# Mutating a nanobody against a Bacillus DUF1934 domain-containing protein

Target, a DUF1934 domain-containing protein from Bacillus: MMKNGVPVQIHVHNVIQQGDDQNVIEFWTTGYYSTKDGATYIQYEEEHDFGHVKSLLKWTENELYIMRSGAVKMRQRFIEQQQTISNYETQYGTFRLATLTKSLGISTNQTDNRGTLKVHYDLNIGEEKHVHTLTIEYKEEQS

Starting nanobody, numbered sequentially along the chain: QVQLQESGGGLVQAGGSLRLSCAASGNNNLRLYAGWYRQAPGKEREFVAAITIYGLTGYADSVKGRFTISRDNAKNTVYLQMNSLKPEDTAVYYCASGRGKYWGQGTQVTVSS

This is the structural model for those sequences.
């Protein structure tokens, strides 16, 4: 799966608000872009909690999944104005994620194999509540 | 430049307690992920505890129930509270951030019987 598709550059920017604290996760990486049966996929590798993971994003017009496997296992589903429940599995425990998607914006140009995903959501995990503003940009890699 | 500075190690009697601290400068990497590892003489470095950006914690089985990791984001500092210490806990304890990219110099913990 990592080798299938068009090579892309990927920019991940996530602003995380917890009370009065704000933290930013930002990185650039490369991966692969593909489409199948009306869904669009991006996959890449990253270092995450507890170690290395493979990340797969899948979306349609109205729905986004973020799936990770490796050091953690998760499948987070985003549907605008809805709460979804998923598990965050680690070797040290499994934790329930409650995701409330406030907005989901998808702007793509399939002619150029590029796009932007924006997700604004609340996350409850354990006793913590975080507000996320996640932006993911991809564009075809120039070889 | 990320610098990690561990402190709080020392000599303690079995059954006693110590609190280790790890302070970071230059960024907020400890807010995203922080871990404690240890290495005893002649052994490989082993995982002890970690705390994620979500505040989720994980512990090695050998320390579960005795050690507690916590974080103070305002001070960019991570703590390891070590209770009910055993001679087997004797090691150099290292703080790590950047999901394994940055390491401190370590602090010695010695537990005598």
């Amino acid at each position: 799966m990592m080798k299938n598709g068009v090579p892309v550059q990927i920019h991940v920017h996530n602003v995380i608000q917890q009370g009065d604290d704000q933290n930013v996760i930002e990185f650039w990486t490369t991966g692969y872009y593909s489409t199948k049966d009306g869904a669009t996929y991006i996959q890449y590798e990253e270092e995450h909690d507890f170690g290395h993971v493979k990340s797969l994003l899948k979306w349609t017009e109205n729905e986004l999944y973020i799936m990770r496997s490796g050091a953690v296992k998760m499948r987070q589903r985003f549907i605008e104005q809805q709460q979804t429940i998923s598990n965050y599995e680690t070797q040290y425990g499994t934790f329930r994620l409650a995701t409330l998607t406030k907005s989901l914006g998808i702007s793509t140009n399939q002619t150029d194999n590029r796009g932007t995903l924006k997700v604004h959501y609340d996350l409850n995990i354990g006793e913590e509540k975080h507000v996320h503003t996640l932006t993911i940009e991809y564009k075809e890699e120039q070889s | 430049q990320v610098q990690l500075q561990e402190s709080g190690g020392g000599l303690v009697q079995a059954g006693g307690s110590l609190r280790l601290s790890c302070a970071a400068s230059g960024n907020n990497n400890l807010r995203l992920y922080a871990g404690w590892y240890r290495q005893a003489p002649g052994k490989e470095r082993e995982f002890v505890a970690a705390i994620t950006i979500y505040g989720l914690t994980g512990y090695a089985d050998s320390v579960k129930g005795r050690f507690t990791i916590s974080r103070d984001n305002a001070k960019n500092t991570v703590y390891l509270q070590m209770n009910s210490l055993k001679p087997e806990d004797t090691a150099v304890y290292y703080c790590a951030s950047g999901r394994g990219k940055y390491w401190g110099q370590g602090t010695q913990v010695t537990v005598s019987s």

All structures and outcomes described here are computed predictions, plausible but untested by experiment.

## Step 1: Y33K

Binder Tyr33, in CDR1, lay against the target's Asp49. Replacing it with lysine was predicted to compromise binding, and the parent sequence stayed unchanged.

The model could not place the mutant with confidence, so there were no new contacts to inspect. Lysine might seem a natural partner for aspartate, but a flexible, charged chain probably could not replace the broad surface of an aromatic ring.

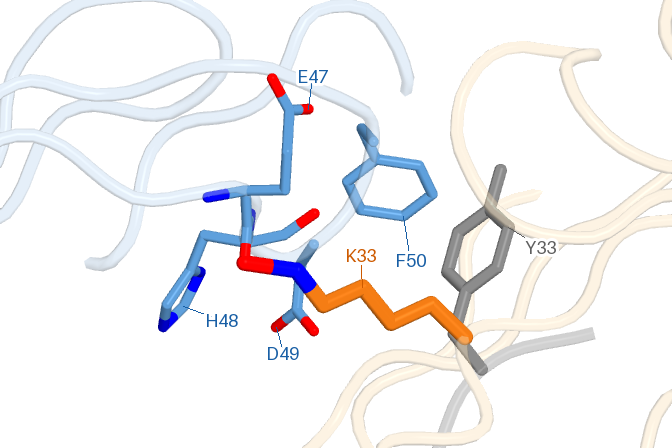
Y33K near Glu47, His48, Asp49 and Phe50, with the old side chain in gray, the new one in orange and target residues in blue. In every panel, a dashed line is a polar contact in that particular model; only those that persist from model to model count as bonds in the text.

## Step 2: G55S

Binder Gly55, in CDR2, had no consistent contact with the target. For a serine here, the predicted change in binding was an increase, and G55S entered the parent sequence.

Ser55 touched target Glu128 and formed a hydrogen bond with it. Elsewhere, binder Tyr33 gained a hydrogen bond to the backbone of target Phe50, and binder Tyr54 gained one to His132. A small hydroxyl donor suits a nearby carboxylate, and giving up glycine's flexibility may also have steadied the loop.

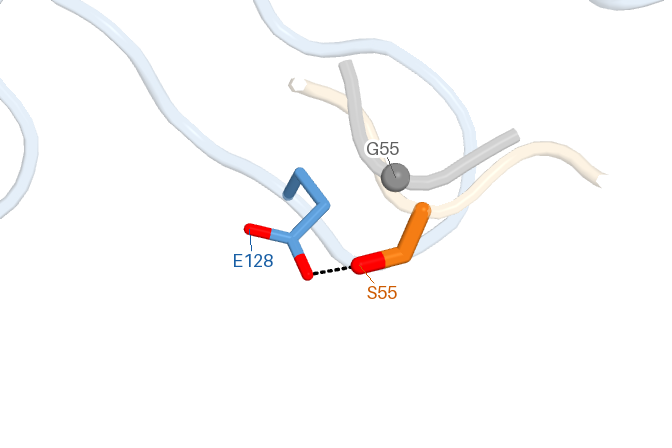
G55S beside target Glu128.

## Step 3: R99Y

Binder Arg99, in CDR3, rested against target Glu47 and His48 and formed a salt bridge with Asp49. With tyrosine in its place, the binder was expected to hold the target more avidly, so R99Y was carried forward.

Tyr99 kept the contacts with Glu47 and His48. The salt bridge disappeared, as did the hydrogen bond from binder Tyr54 to His132. A rigid ring may have covered this patch better than arginine, and salt bridges exposed to water often contribute less than their charges suggest.

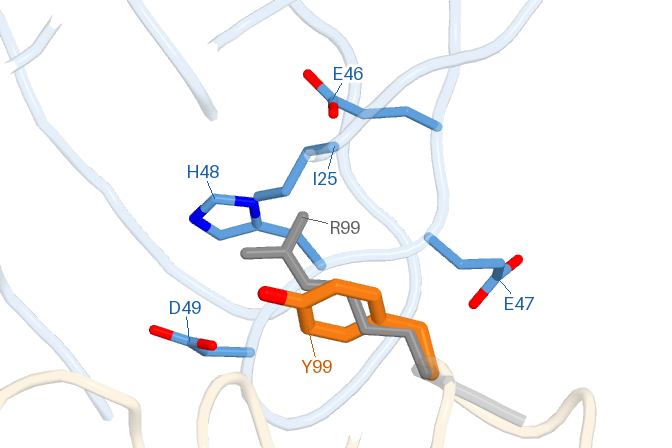
R99Y with target Ile25, Glu46, Glu47, His48 and Asp49.

## Step 4: L56I

Binder Leu56, in CDR2, sat among target Tyr88, Phe95 and Ile125. In the model, a switch to isoleucine appeared to boost binding, and the parent sequence now carried G55S+R99Y+L56I.

Ile56 retained Tyr88 and Phe95 but traded Ile125 for Phe50. Both side chains are hydrophobic and equal in size, so shape was the likely difference. Isoleucine branches closer to the backbone, which may have fitted this aromatic cluster more snugly.

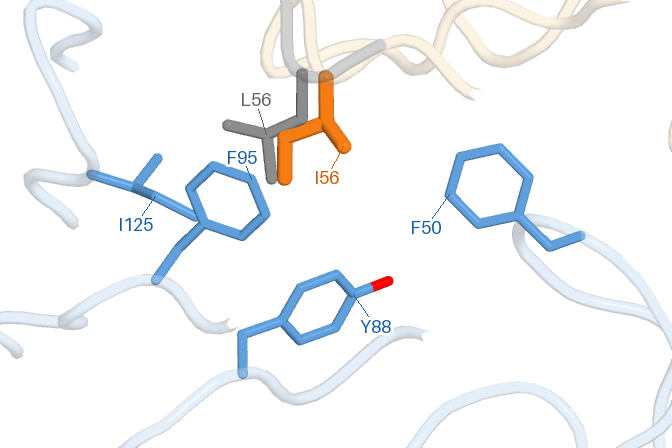
L56I among target Phe50, Tyr88, Phe95 and Ile125.

## Step 5: T52N

Binder Thr52, in CDR2, touched target Asp49 and Phe50. The computed effect of asparagine here was a decrease in binding, and threonine was retained.

Asn52 stayed against Asp49 and hydrogen-bonded to it, as did binder Tyr99, but position 52 lost its contact with Phe50. Threonine's methyl group probably suited that nonpolar ring better than an amide did. New hydrogen bonds need not repay lost packing, since polar groups must give up water to form them.

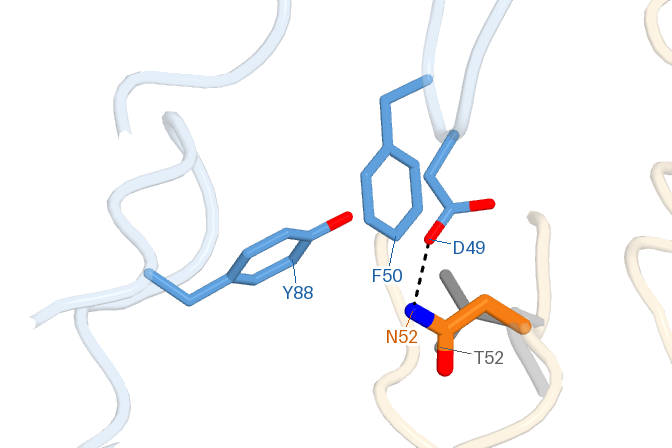
T52N near target Asp49, Phe50 and Tyr88.

## Step 6: I53L

Binder Ile53, in CDR2, nestled against target Ile16 and His130. With leucine there, the binder was predicted to bind less avidly, and the mutation was dropped.

Leu53 touched the same target residues, and binder Tyr54 even gained contact with Tyr88, so the contacts did not explain the decline. Isoleucine's branching may have fitted the site more closely or better supported the loop's shape.

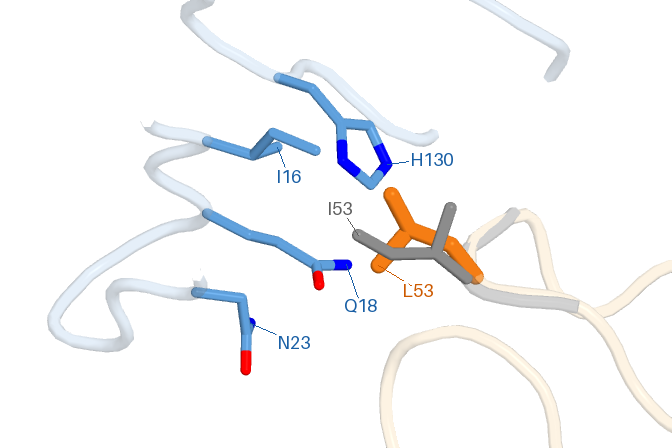
I53L with target Ile16, Gln18, Asn23 and His130.

## Step 7: N28S

Binder Asn28, in CDR1, only brushed target Gln22 and Asn23. Changing it to serine appeared neutral for predicted binding, and the parent sequence kept asparagine.

Ser28 made no lasting contact with the target. The position probably lay at the rim of the interface, where one small polar side chain could replace another at little cost.

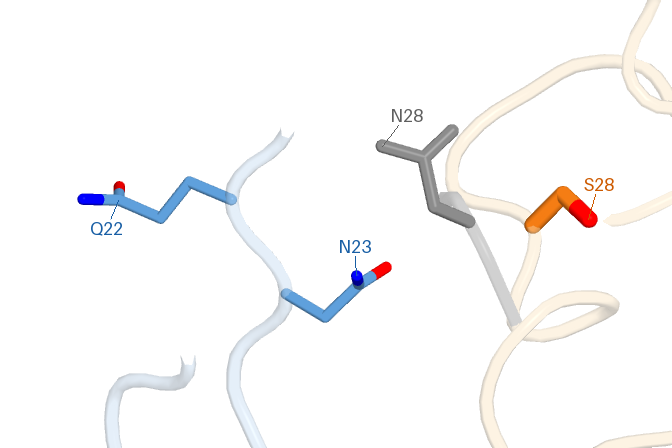
N28S near target Gln22 and Asn23.

## Step 8: S55K

Binder Ser55 was hydrogen-bonded to target Glu128. For lysine at this position, the model predicted essentially no change in binding, so serine stayed.

Lys55 lay against Glu128 and formed a salt bridge with it, while binder Tyr54 picked up contact with Tyr88. Either a hydroxyl or a positive charge seemed an acceptable partner for the glutamate. Any extra attraction may have been offset by the cost of desolvating and ordering a long side chain.

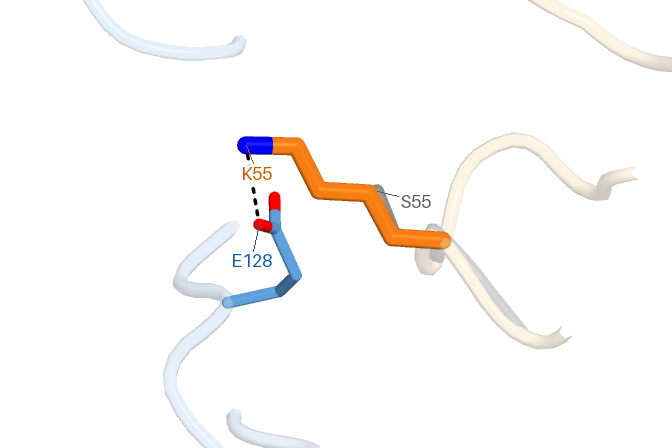
S55K beside target Glu128.

## Step 9: Y99T

Binder Tyr99 covered target Glu47 and His48. With threonine instead, the binder was expected to bind far less avidly, and the mutation was rejected.

Thr99 only grazed those residues, and binder Tyr33 lost its hydrogen bond to the Phe50 backbone. Added contacts from binder Ser55 to Glu128 and from binder Ile56 to Ile125 did not compensate. Arginine and tyrosine had both reached this patch, whereas threonine was probably too short.

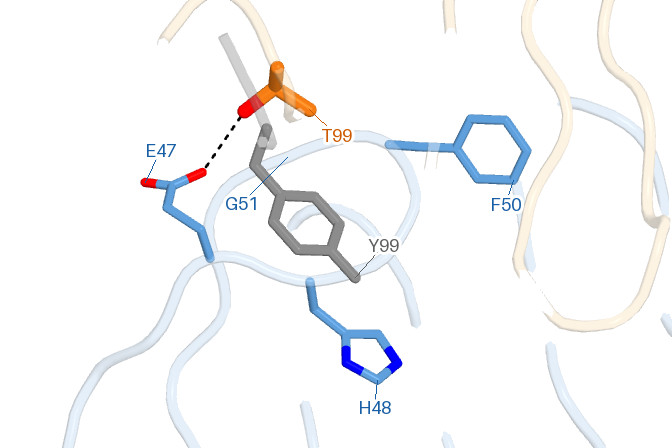
Y99T near target Glu47, His48, Phe50 and Gly51, with the old binder laid onto the new pose.

## Step 10: I53Y

This step put tyrosine in place of binder Ile53, which contacted target Ile16 and His130. In the model, the mutation severely compromised binding, and it was not kept.

Tyr53 lost Ile16 and made only glancing contacts with target Gln18, Glu128, His130 and His132, although binder Tyr54 gained Tyr88. The ring was probably too large for the space that isoleucine filled, leaving it poorly seated among more polar residues.

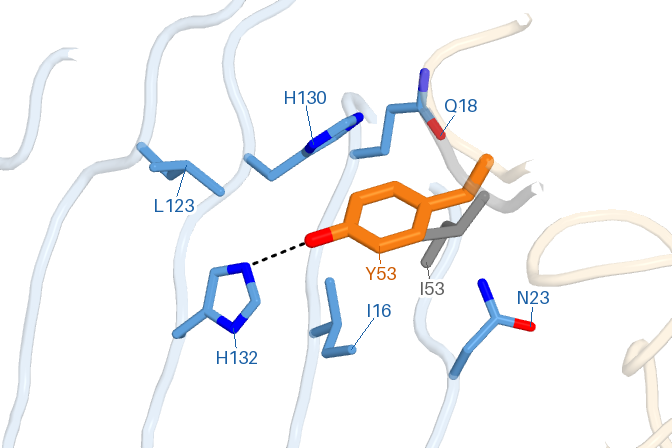
I53Y with target Ile16, Gln18, Asn23, Leu123, His130 and His132.

## Step 11: I53E

Here binder Ile53, the partner of target Ile16 and His130, became glutamate. The predicted change was a large decrease in binding, and the parent sequence stood.

No reliable binding arrangement emerged. A carboxylate beside Ile16 would have had to shed water with little in return, which probably made it a poor substitute for a hydrocarbon side chain.

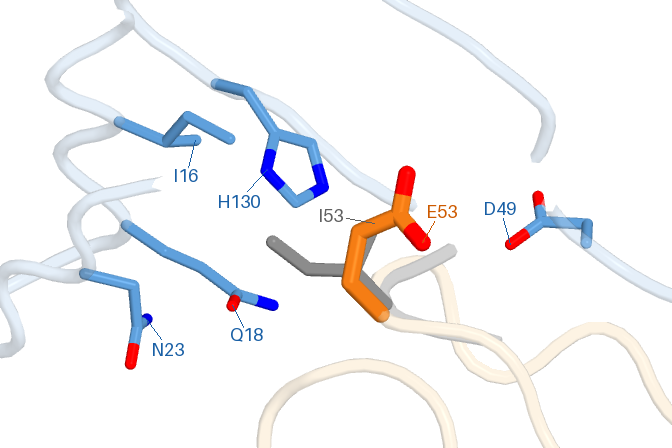
I53E laid onto the parent's pose, near target Ile16, Gln18, Asn23, Asp49 and His130.

## Step 12: Y54D

Binder Tyr54, in CDR2, lay across target Leu123, Ile125 and His130. With aspartate there, the modelled binder held the target much less avidly, so tyrosine remained.

The position of the mutant on the target was uncertain. Aspartate removed a large ring from a mostly hydrophobic patch and would have brought negative charge near target Glu128. Either effect could have contributed.

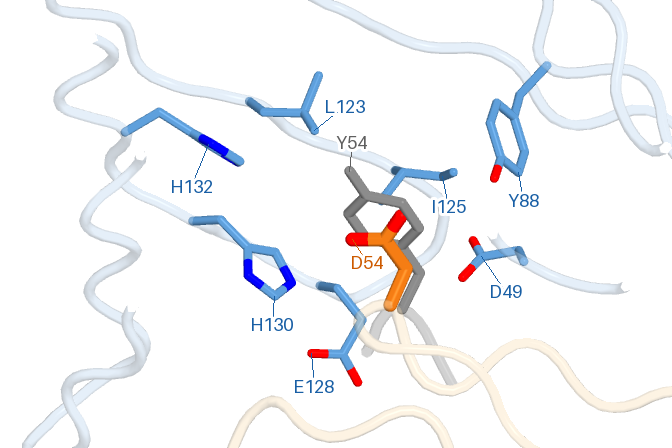
Y54D laid onto the parent's pose, near target Tyr88, Leu123, Ile125, Glu128, His130 and His132.

## Step 13: Y33D

In the parent sequence, binder Tyr33 touched target Asp49 and Phe50 and hydrogen-bonded to the Phe50 backbone. Aspartate at this position was predicted to weaken binding and was discarded.

The binder adopted a different pose, in which Asp33 touched and hydrogen-bonded to target Tyr92. Repulsion from Asp49 was possible, but lysine had also lowered predicted binding in step 1. The likelier shared cause was the loss of tyrosine's ring and hydroxyl.

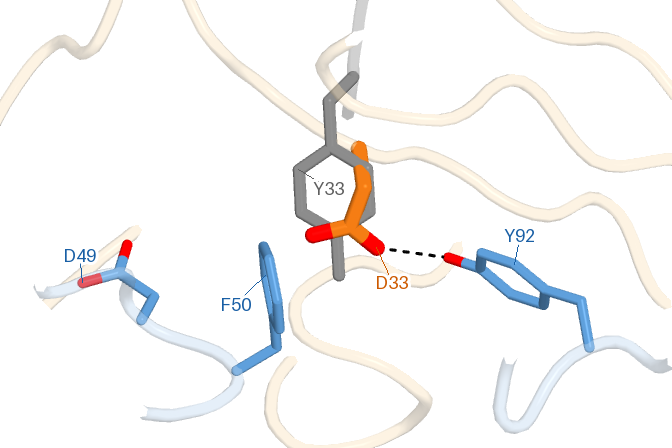
Y33D with target Asp49, Phe50 and Tyr92.

## Step 14: I53N

Asparagine replaced binder Ile53 at its site against target Ile16 and His130. The computed result was a steep drop in binding, and isoleucine was kept.

The model found no trustworthy placement for this mutant. Asparagine is uncharged and not much smaller than isoleucine, so glutamate's charge was probably not the whole story in step 11. The site seemed to need a nonpolar surface of a particular shape.

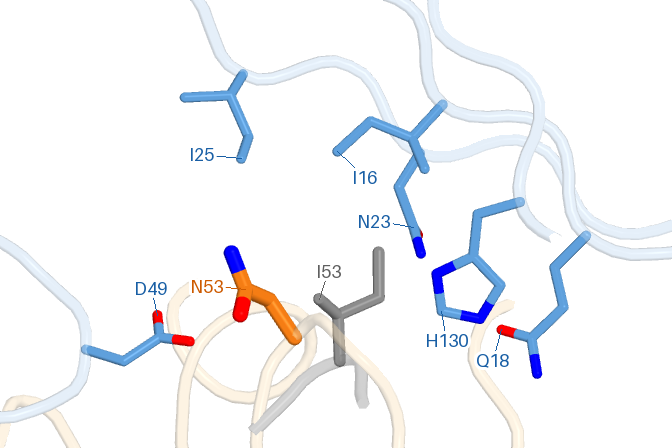
I53N near target Ile16, Gln18, Asn23, Ile25, Asp49 and His130.

## Step 15: G58F

Binder Gly58, in CDR2, made faint contact with target Phe50 and Tyr92. With phenylalanine there, the binder was predicted to bind far less avidly, and the mutation was set aside.

Phe58 met target Phe50, Tyr92 and Phe95, but the pose shifted. In CDR1, Arg31 lost its contact and salt bridge with target Asp21, and Leu32 exchanged target Asn23 for His48. New hydrogen bonds involving backbone atoms linked binder Arg31 to Asn23 and binder Tyr33 to Asp49. The ring probably acted as a wedge, making local contacts at the expense of the overall fit.

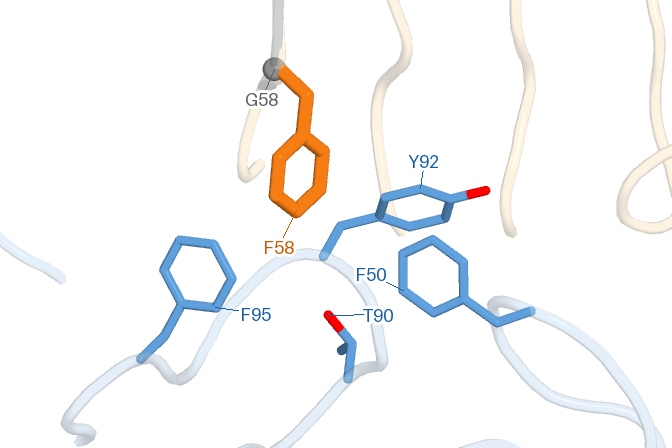
G58F near target Phe50, Thr90, Tyr92 and Phe95, with the old binder laid onto the new pose.

## Step 16: S55D

Aspartate replaced binder Ser55, the hydrogen-bond partner of target Glu128. In the model, this appeared to impair binding, so the parent sequence kept serine.

Asp55 placed a negative charge close to that of Glu128. Serine and lysine could both donate hydrogen bonds to the glutamate, whereas aspartate most likely repelled it.

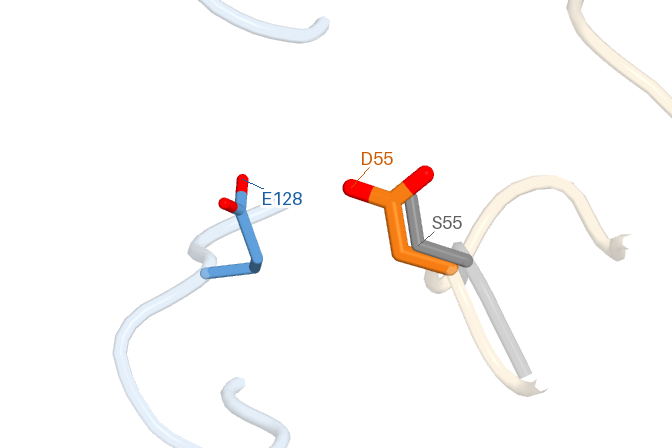
S55D beside target Glu128.

## Step 17: I53P

Binder Ile53, still against target Ile16 and His130, was changed to proline. The predicted effect was a large loss of binding, and the mutation was not adopted.

The model did not settle on a dependable complex. Proline is nonpolar, but it has less reach than isoleucine, restricts the backbone and lacks an amide hydrogen. It may have both underfilled the site and distorted CDR2.

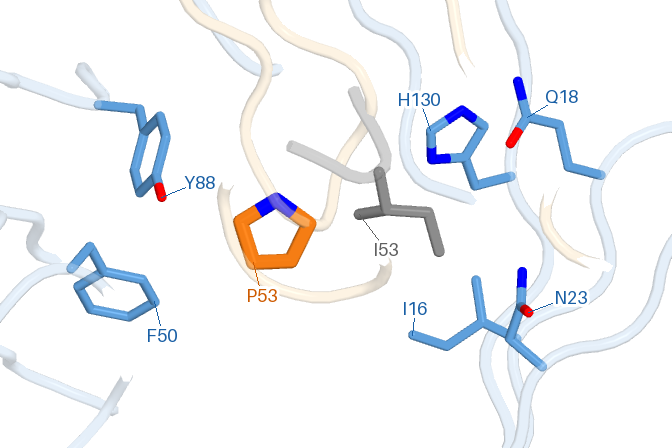
I53P near target Ile16, Gln18, Asn23, Phe50, Tyr88 and His130.

## The final design: G55S+L56I+R99Y

The best design carried G55S+L56I+R99Y. It was predicted to bind far better than the starting nanobody, and its interface was modelled with confidence.

Final sequence: QVQLQESGGGLVQAGGSLRLSCAASGNNNLRLYAGWYRQAPGKEREFVAAITIYSITGYADSVKGRFTISRDNAKNTVYLQMNSLKPEDTAVYYCASGYGKYWGQGTQVTVSS

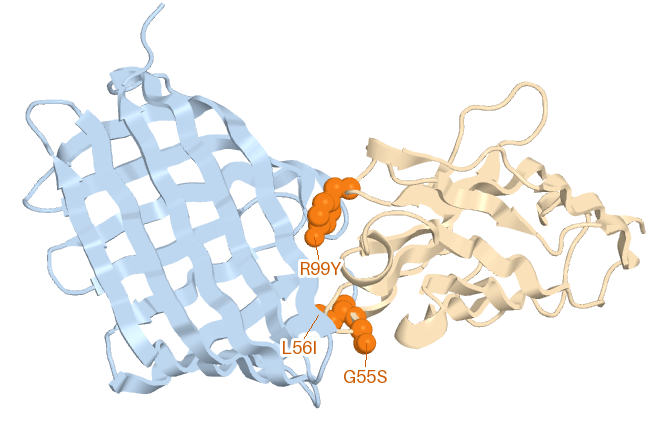
The final complex, with the target in pale blue, the binder in pale orange and the side chains that differ from the start as orange spheres.

## What this target wants from a binder

The predictions favored a closely fitted, largely hydrophobic CDR2. On the binder, position 53 needed isoleucine against target Ile16 and His130, with even leucine falling short. Tyr54 covered Leu123, Ile125 and His130, while isoleucine was preferred to leucine at 56, among Phe50, Tyr88 and Phe95. Threonine at 52 bridged Asp49 and Phe50, and position 55 did best with a donor for Glu128, whether serine or lysine.

In the other loops, the predictions favored tyrosine at binder position 33, against target Asp49 and Phe50, and at 99, over Glu47 and His48. Binder Arg31 met Asp21 and Asn23, Leu32 met Asn23 and Ile25, Phe47 met Tyr92, and Ala50 met Phe50, though none of these binder residues was mutated. Position 28 seemed to matter little.

The changes to avoid, by these predictions, were charge in place of binder Tyr33, an acid at 54 or 55, asparagine at 52, a short side chain at 99, a bulky ring at 58, and polar residues, tyrosine or proline at 53. Although the target offered several acidic residues, the model generally favored well-fitted rings and branched side chains over added salt bridges.